# Fitting a minibinder to the surface of a cupin domain

A protein surface that combines exposed backbone with nonpolar side chains poses a double chemical problem. Its amide groups need hydrogen-bond partners to replace water, while its nonpolar groups need a cover of matching shape. The target here, a cupin domain-containing protein from Bacteroidota, presented such a surface to a 67-residue minibinder.

Target sequence: MNPSQHHPPAEPAFLKAIRLLNTADGGCTFQTGWLPTQTQWAVSTCFAETQVHHEHRPHAAPRTQYVVTLQGRLRFRVSNGATFLLEPGIILVAKDVSGPGHTWDLIEGPTWERLYLPFAADANDHFIADDGPVAAGQPQQLR

Starting binder sequence: SKGKHNEIESQLLVKDGKTYLKLRKNLVDDKTGKVLKRFDIIVKIAGDPFEDFKKRVKAFFAAFDND

A model of the two together, with the target as the first chain:
Amino acid sequence: MNPSQHHPPAEPAFLKAIRLLNTADGGCTFQTGWLPTQTQWAVSTCFAETQVHHEHRPHAAPRTQYVVTLQGRLRFRVSNGATFLLEPGIILVAKDVSGPGHTWDLIEGPTWERLYLPFAADANDHFIADDGPVAAGQPQQLR
Amino acid sequence: SKGKHNEIESQLLVKDGKTYLKLRKNLVDDKTGKVLKRFDIIVKIAGDPFEDFKKRVKAFFAAFDND
């Protein structure tokens, strides 16, 4: 029996996810990780958007929310220049609600089609972070 | 919309190895908290045609606008 290889639950019961968040110094960073399936998300509303270009001006998330991409492949960039890819099957948990924010470019597909699902008040985001290295400026977990 | 509000629930579902997002819109009485009407859609992640997705999401957003 192979032991679990070191990574988060990679079984079909989980989807890949990326969480955007603010660092203690006020910048924007991200963590890679997972979201469980079959878990109900506590959200306040839902709406869809279509976009055909990029966001060059850094922009913080307007509120904490899930972003569910249904079409498009994007490259996001955070404060230290680190990037990640976003595409269908990867859920974005956007919590960088202050500071400089992030940018993105559409790298594949004619449009970015996505749902926004803002969190309900006090909601657990259910995100399970990978235990490996993350981008510089990781959030400080002090009180 | 007088005396009522919408509440949204969502859930990731897996069926036959495929992943879906279920969205439920509840029309809720402000005073009693009772669910008066419910509208559900299911969106296949990484598989639904764009036009079908937009139609279902448009119907979801419009649900109960006349209530």

All structures and binding outcomes below were estimated by computation, and none has been measured.

In the starting model, the binder's first strand made backbone hydrogen bonds with a target loop at Q38 and W41. Its other strands, a loop and a helix covered nonpolar target residues, including V68, L70, L115 and L117. Each trial was compared with the incumbent, the best design up to that point.

## Trial 1: L21->V

The edit L21->V, in the binder's second strand, was predicted to be neutral, and the starting design remained the incumbent. Leucine had touched target W41, V68 and L117, whereas the shorter valine reached only V68. Elsewhere, binder S10 gained contact with target V43, and binder F53 with target A48, which may have offset the loss.

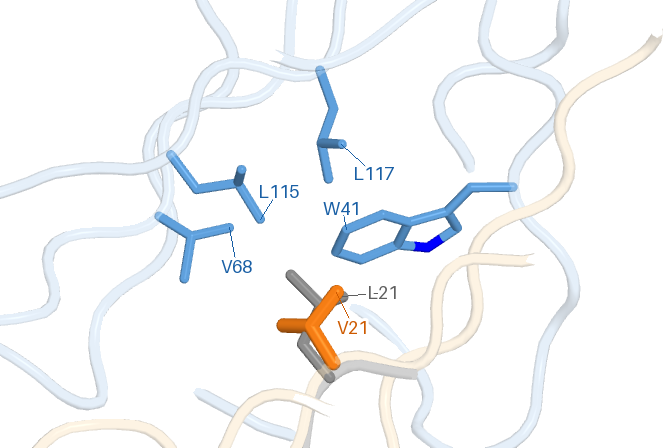
Binder edit L21->V, with the old side chain in gray, the new one in orange, and target W41, V68, L115 and L117 in blue. In every panel, a dashed line is a polar contact in that particular model; only those that persist from model to model count as bonds in the text.

## Trial 2: S10->N and L21->A

Together, S10->N and L21->A were predicted to destabilize the complex, and neither was kept. Binder S10, in the first strand, had paired with the backbone of target W41, a residue that binder L21 also touched. The variant could not be placed reliably on the target. Alanine may have left nonpolar surface uncovered, but its effect could not be separated from that of asparagine.

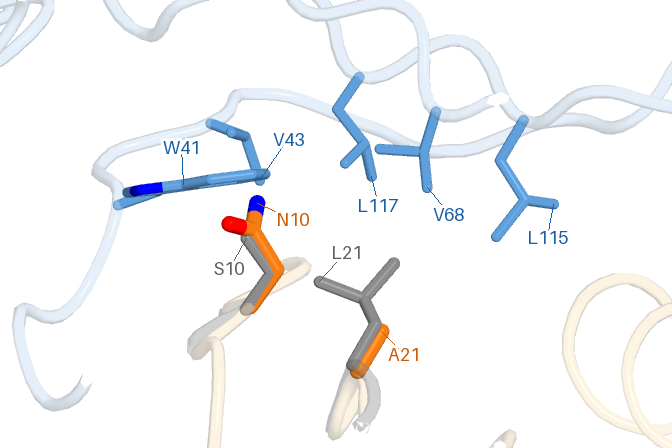
S10->N and L21->A, with the variant superimposed on the incumbent's pose, near target W41, V43, V68, L115 and L117.

## Trial 3: L21->Y

With L21->Y, the design was expected to be a weaker binder, so leucine stayed. No dependable model of the complex emerged. A plausible inference is that the space among target W41, V68 and L117 suited a compact aliphatic group better than a rigid ring bearing a hydroxyl.

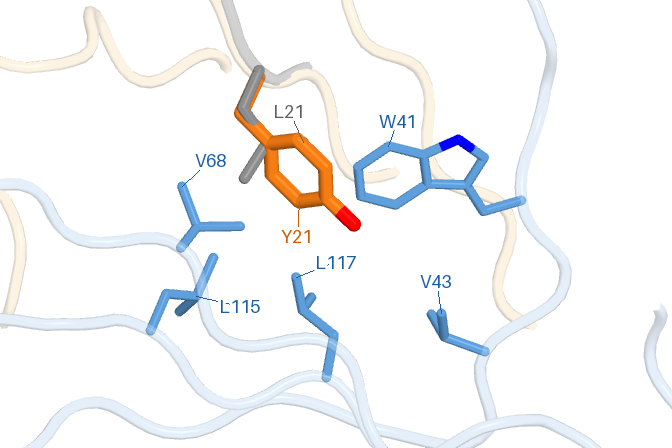
L21->Y beside target W41, V43, V68, L115 and L117.

## Trial 4: I45->S

The edit I45->S, in the loop after the binder's third strand, was predicted to be deleterious and was dropped. Isoleucine had rested against target V68, while the serine variant's position on the target was uncertain. A small polar side chain probably made a poor cover for this nonpolar spot.

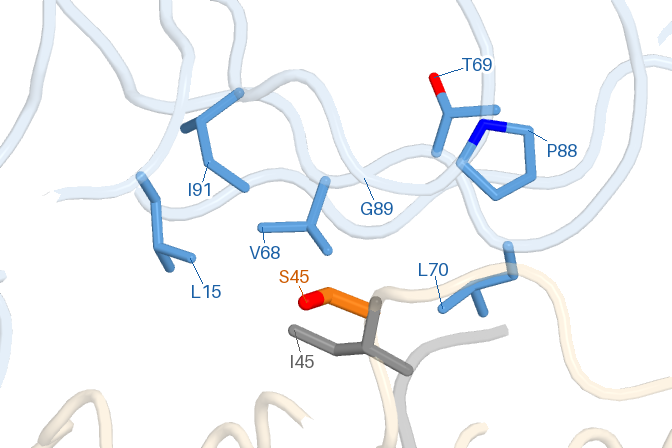
I45->S with surrounding target residues, including V68, L70, P88 and I91.

## Trial 5: L21->R

The L21->R variant was expected to be a far weaker binder, leaving the incumbent unchanged. Its contacts could not be assigned with confidence. In leucine's place among target W41, V68 and L117, arginine would presumably have had to shed water without a countercharge nearby. The predictions at this position thus placed aliphatic leucine and valine above tyrosine, with arginine last.

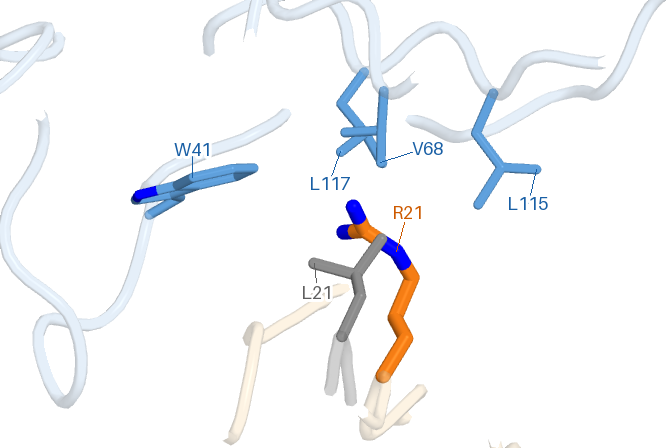
L21->R, with the variant overlaid on the incumbent's pose, near target W41, V68, L115 and L117.

## Trial 6: Q11->M

The edit Q11->M, in the binder's first strand, was predicted to stabilize the complex, and the variant became the incumbent. Glutamine had lain against target Q38 and Q40 and hydrogen-bonded to the Q38 backbone. Methionine gave up that bond and lay along Q38, T39 and Q40, while binder E9 gained packing against target Q40. The hydrogen bond was apparently dispensable, although these contacts did not establish the source of the gain.

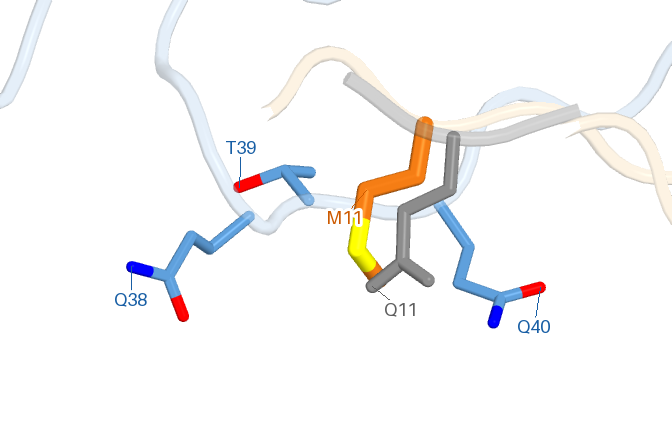
Q11->M alongside target Q38, T39 and Q40.

## Trial 7: L21->Y

Tried in the design carrying M11, L21->Y was again predicted to be deleterious and was set aside. The incumbent's leucine touched target W41 and L117, but the tyrosine variant had no trustworthy bound arrangement. The same result in both backgrounds suggested a local mismatch of shape or polarity.

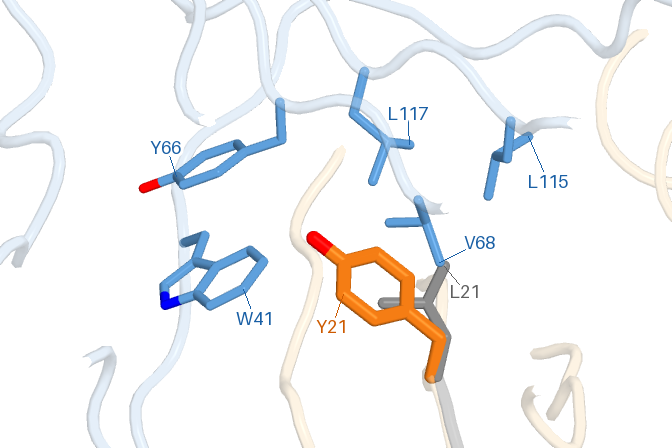
L21->Y among target W41, Y66, V68, L115 and L117.

## Trial 8: F50->L

In the binder's helix, F50->L was predicted to leave stability about the same, and phenylalanine was retained. The ring had contacted target L70 and E113. Leucine kept only E113, while binder E9 regained a hydrogen bond to target Q40. In this background, an aromatic ring appeared unnecessary.

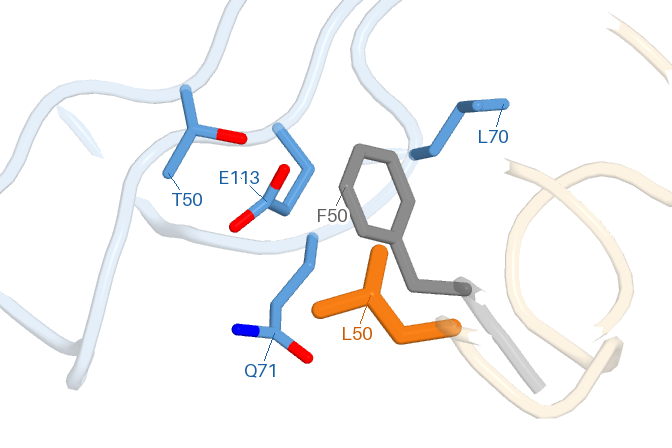
F50->L near target T50, L70, Q71 and E113.

## Trial 9: I8->T and M11->G

The first-strand edits I8->T and M11->G were jointly predicted to destabilize the complex and were discarded. Binder I8 had paired with the backbone of target V43 and leaned against V43, S44 and T45, whereas threonine merely grazed V43 and S44. Glycine replaced methionine's packing along target Q38 to Q40 with faint contact at T39 and W41.

New contacts elsewhere, including a hydrogen bond from the binder's V14 backbone to target Q38, did not compensate. Lost packing and glycine's low strand propensity were both plausible causes, but neither edit was tested alone.

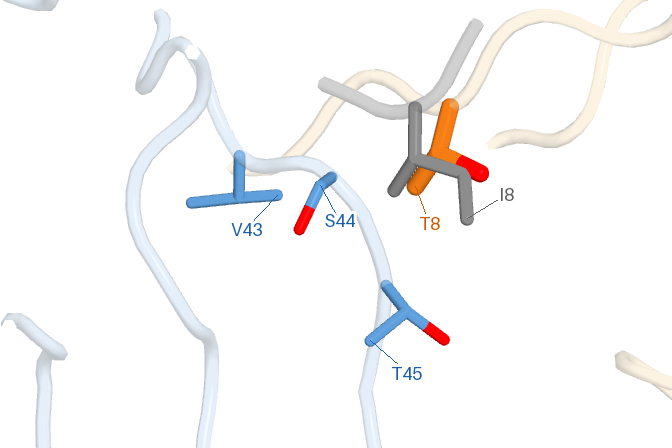
I8->T beside target V43, S44 and T45.

## Trial 10: T19->K

With T19->K in its second strand, the design was expected to be a stronger binder and became the incumbent. Threonine had only brushed target L15, while lysine lay against both L15 and G89. No salt bridge appeared, so lysine's long hydrocarbon stem may have mattered more than its charge.

Other contacts shifted too. Binder E9 and S10 gained hydrogen bonds to target Q40 and W41, respectively, while some packing against target W41 and L115 was lost.

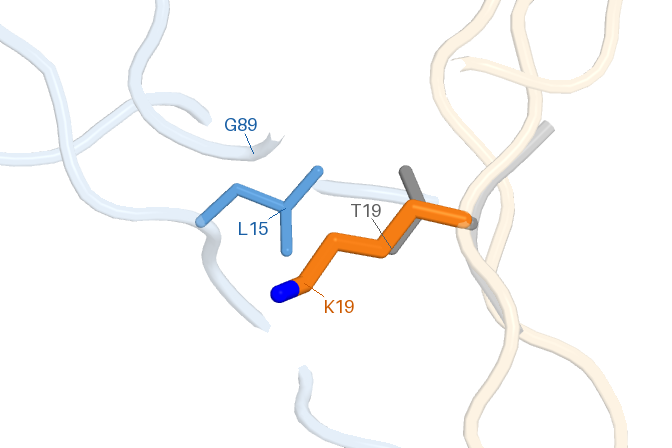
T19->K next to target L15 and G89.

## Trial 11: E9->Y and S10->A

The first-strand edits E9->Y and S10->A were together predicted to be beneficial, and both were carried forward. Tyrosine lost glutamate's hydrogen bond to target Q40 but spread across Q40, W41 and A42. Alanine preserved the backbone pairing with target W41 and replaced serine's additional hydrogen bond to it with packing. Exchanging polar interactions for covered surface may have helped, though the credit belonged to the pair.

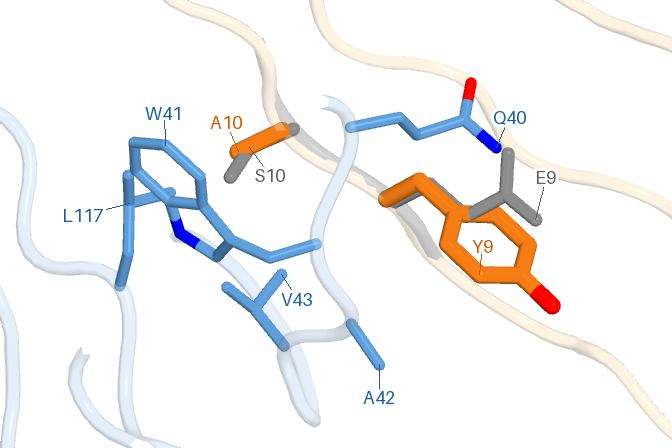
E9->Y and S10->A with target Q40, W41, A42, V43 and L117.

## Trial 12: F53->V

The helix edit F53->V was predicted to stabilize the complex, giving a new incumbent. Phenylalanine had touched target A48, L70 and L115, of which valine retained only L70. However, binder F50 now reached target E49 and T50, and binder A46 reached target L70, although the first strand lost some packing. The smaller side chain perhaps let the helix settle differently, which shows why an edit's neighbors deserve inspection.

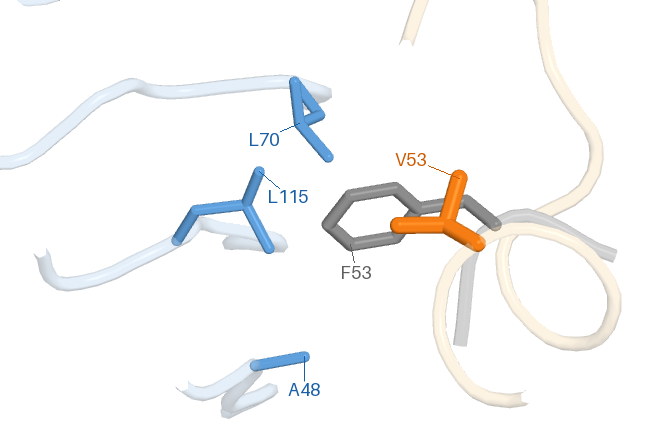
F53->V near target A48, L70 and L115.

## Trial 13: A10->L

The edit A10->L was predicted to be neutral, so alanine stayed. Leucine kept the backbone bond and packing with target W41 and extended to target V43, Y66 and L117. Meanwhile, binder L12 lost contact with W41, and binder D16 approached the like-charged target E11. Such costs may have canceled the added packing.

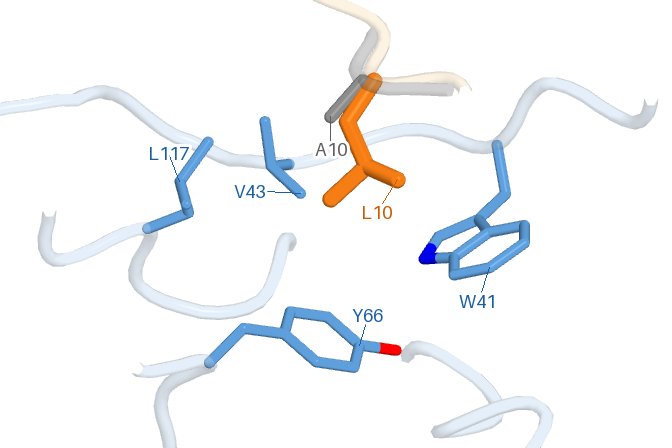
A10->L among target W41, V43, Y66 and L117.

## Trial 14: A10->I and M11->K

Combining A10->I with M11->K gave a design expected to bind about as well as the incumbent, which kept its place. Isoleucine preserved the pairing with target W41 and added target V43 and L117. Lysine followed target Q38, T39 and Q40 as methionine had. Binder L12 again lost W41, and binder D16 again neared target E11, suggesting a similar trade-off.

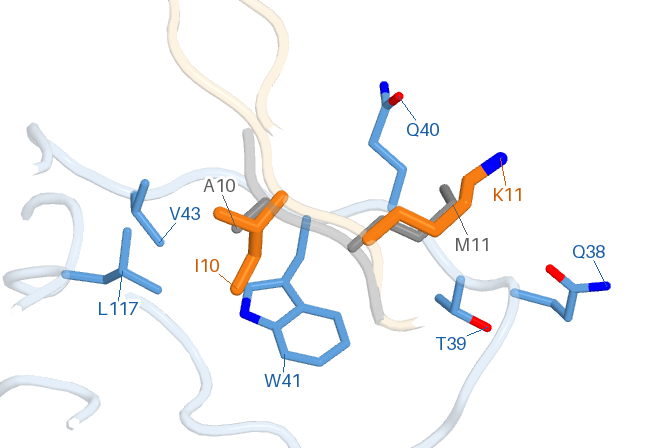
A10->I and M11->K with target Q38, T39, Q40, W41, V43 and L117.

## Trial 15: M11->N

For M11->N, essentially no change in stability was predicted, and methionine was retained. Asparagine touched target Q38 and Q40 but missed T39, while binder L21 recovered contact with target W41. Neither a nonpolar side chain nor the T39 contact therefore seemed essential here, leaving methionine's earlier advantage over glutamine unexplained.

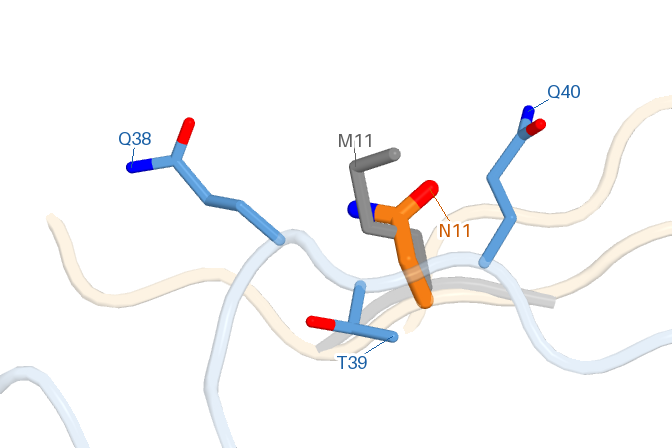
M11->N alongside target Q38, T39 and Q40.

## Trial 16: K44->Q

In the binder's third strand, K44->Q was predicted to be neutral and was not adopted. Lysine had only skimmed target L70, and glutamine made no consistent contact with the target. Despite some shifts in neighboring contacts, the position appeared peripheral to the interface.

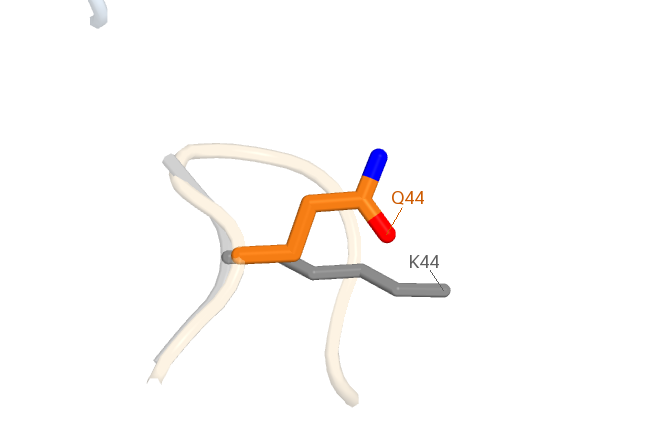
K44->Q, with no target residue near enough to be drawn.

## Trial 17: V57->L

The helix edit V57->L was predicted neither to stabilize nor to destabilize the complex, and valine stayed. Both side chains rested on target C46. Among other shifts, binder F61 gained target T45, while binder V43 lost target L115 and binder A46 lost target L70. The extra carbon seemed to redistribute packing without improving it.

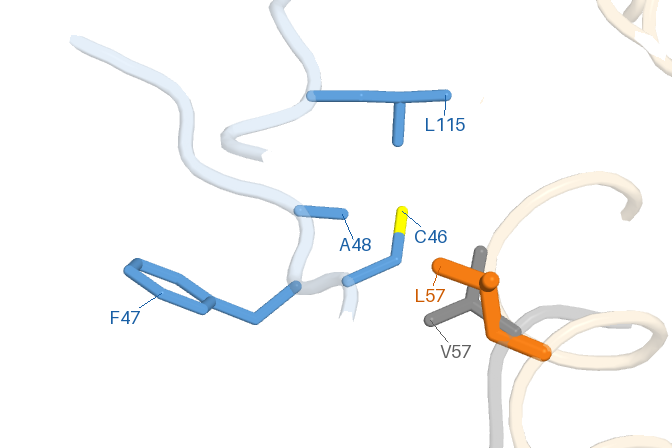
V57->L near target C46, F47, A48 and L115.

## The design with E9->Y, S10->A, Q11->M, T19->K and F53->V

The incumbent from trial 12 was the best design overall. It was expected to be a far stronger binder than the start, and its interface was modeled with confidence.

Final binder sequence: SKGKHNEIYAMLLVKDGKKYLKLRKNLVDDKTGKVLKRFDIIVKIAGDPFEDVKKRVKAFFAAFDND

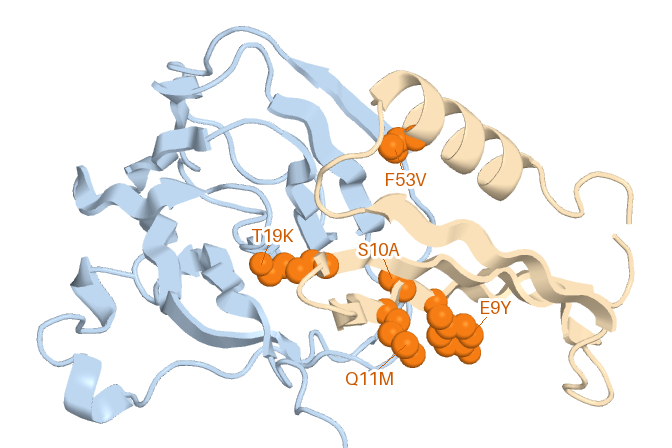
The whole final complex, with the target in pale blue, the binder in pale orange and side chains that differ from the start as orange spheres.

## What this target wants from a binder

The predictions favored a strand running along the target loop, with the backbones of binder I8, A10 and L12 bonded to target V43, W41 and Q38, respectively. On that strand, tyrosine at position 9 with alanine at 10 was preferred to glutamate with serine, and larger aliphatic residues at 10 brought no further gain. Methionine suited position 11, where asparagine also served, as did lysine alongside I10.

Beyond the strand, the models favored leucine or valine at binder position 21, isoleucine at 45 over target V68 and P88, and lysine at 19 reaching target L15 and G89. In the binder's helix, valine was preferred to phenylalanine at 53, facing target L70. Position 50 accepted phenylalanine or leucine, and 57 accepted valine or leucine.

The predictions argued most strongly against arginine at binder position 21. They also disfavored tyrosine there, serine at 45, and the combinations S10->N with L21->A and I8->T with M11->G.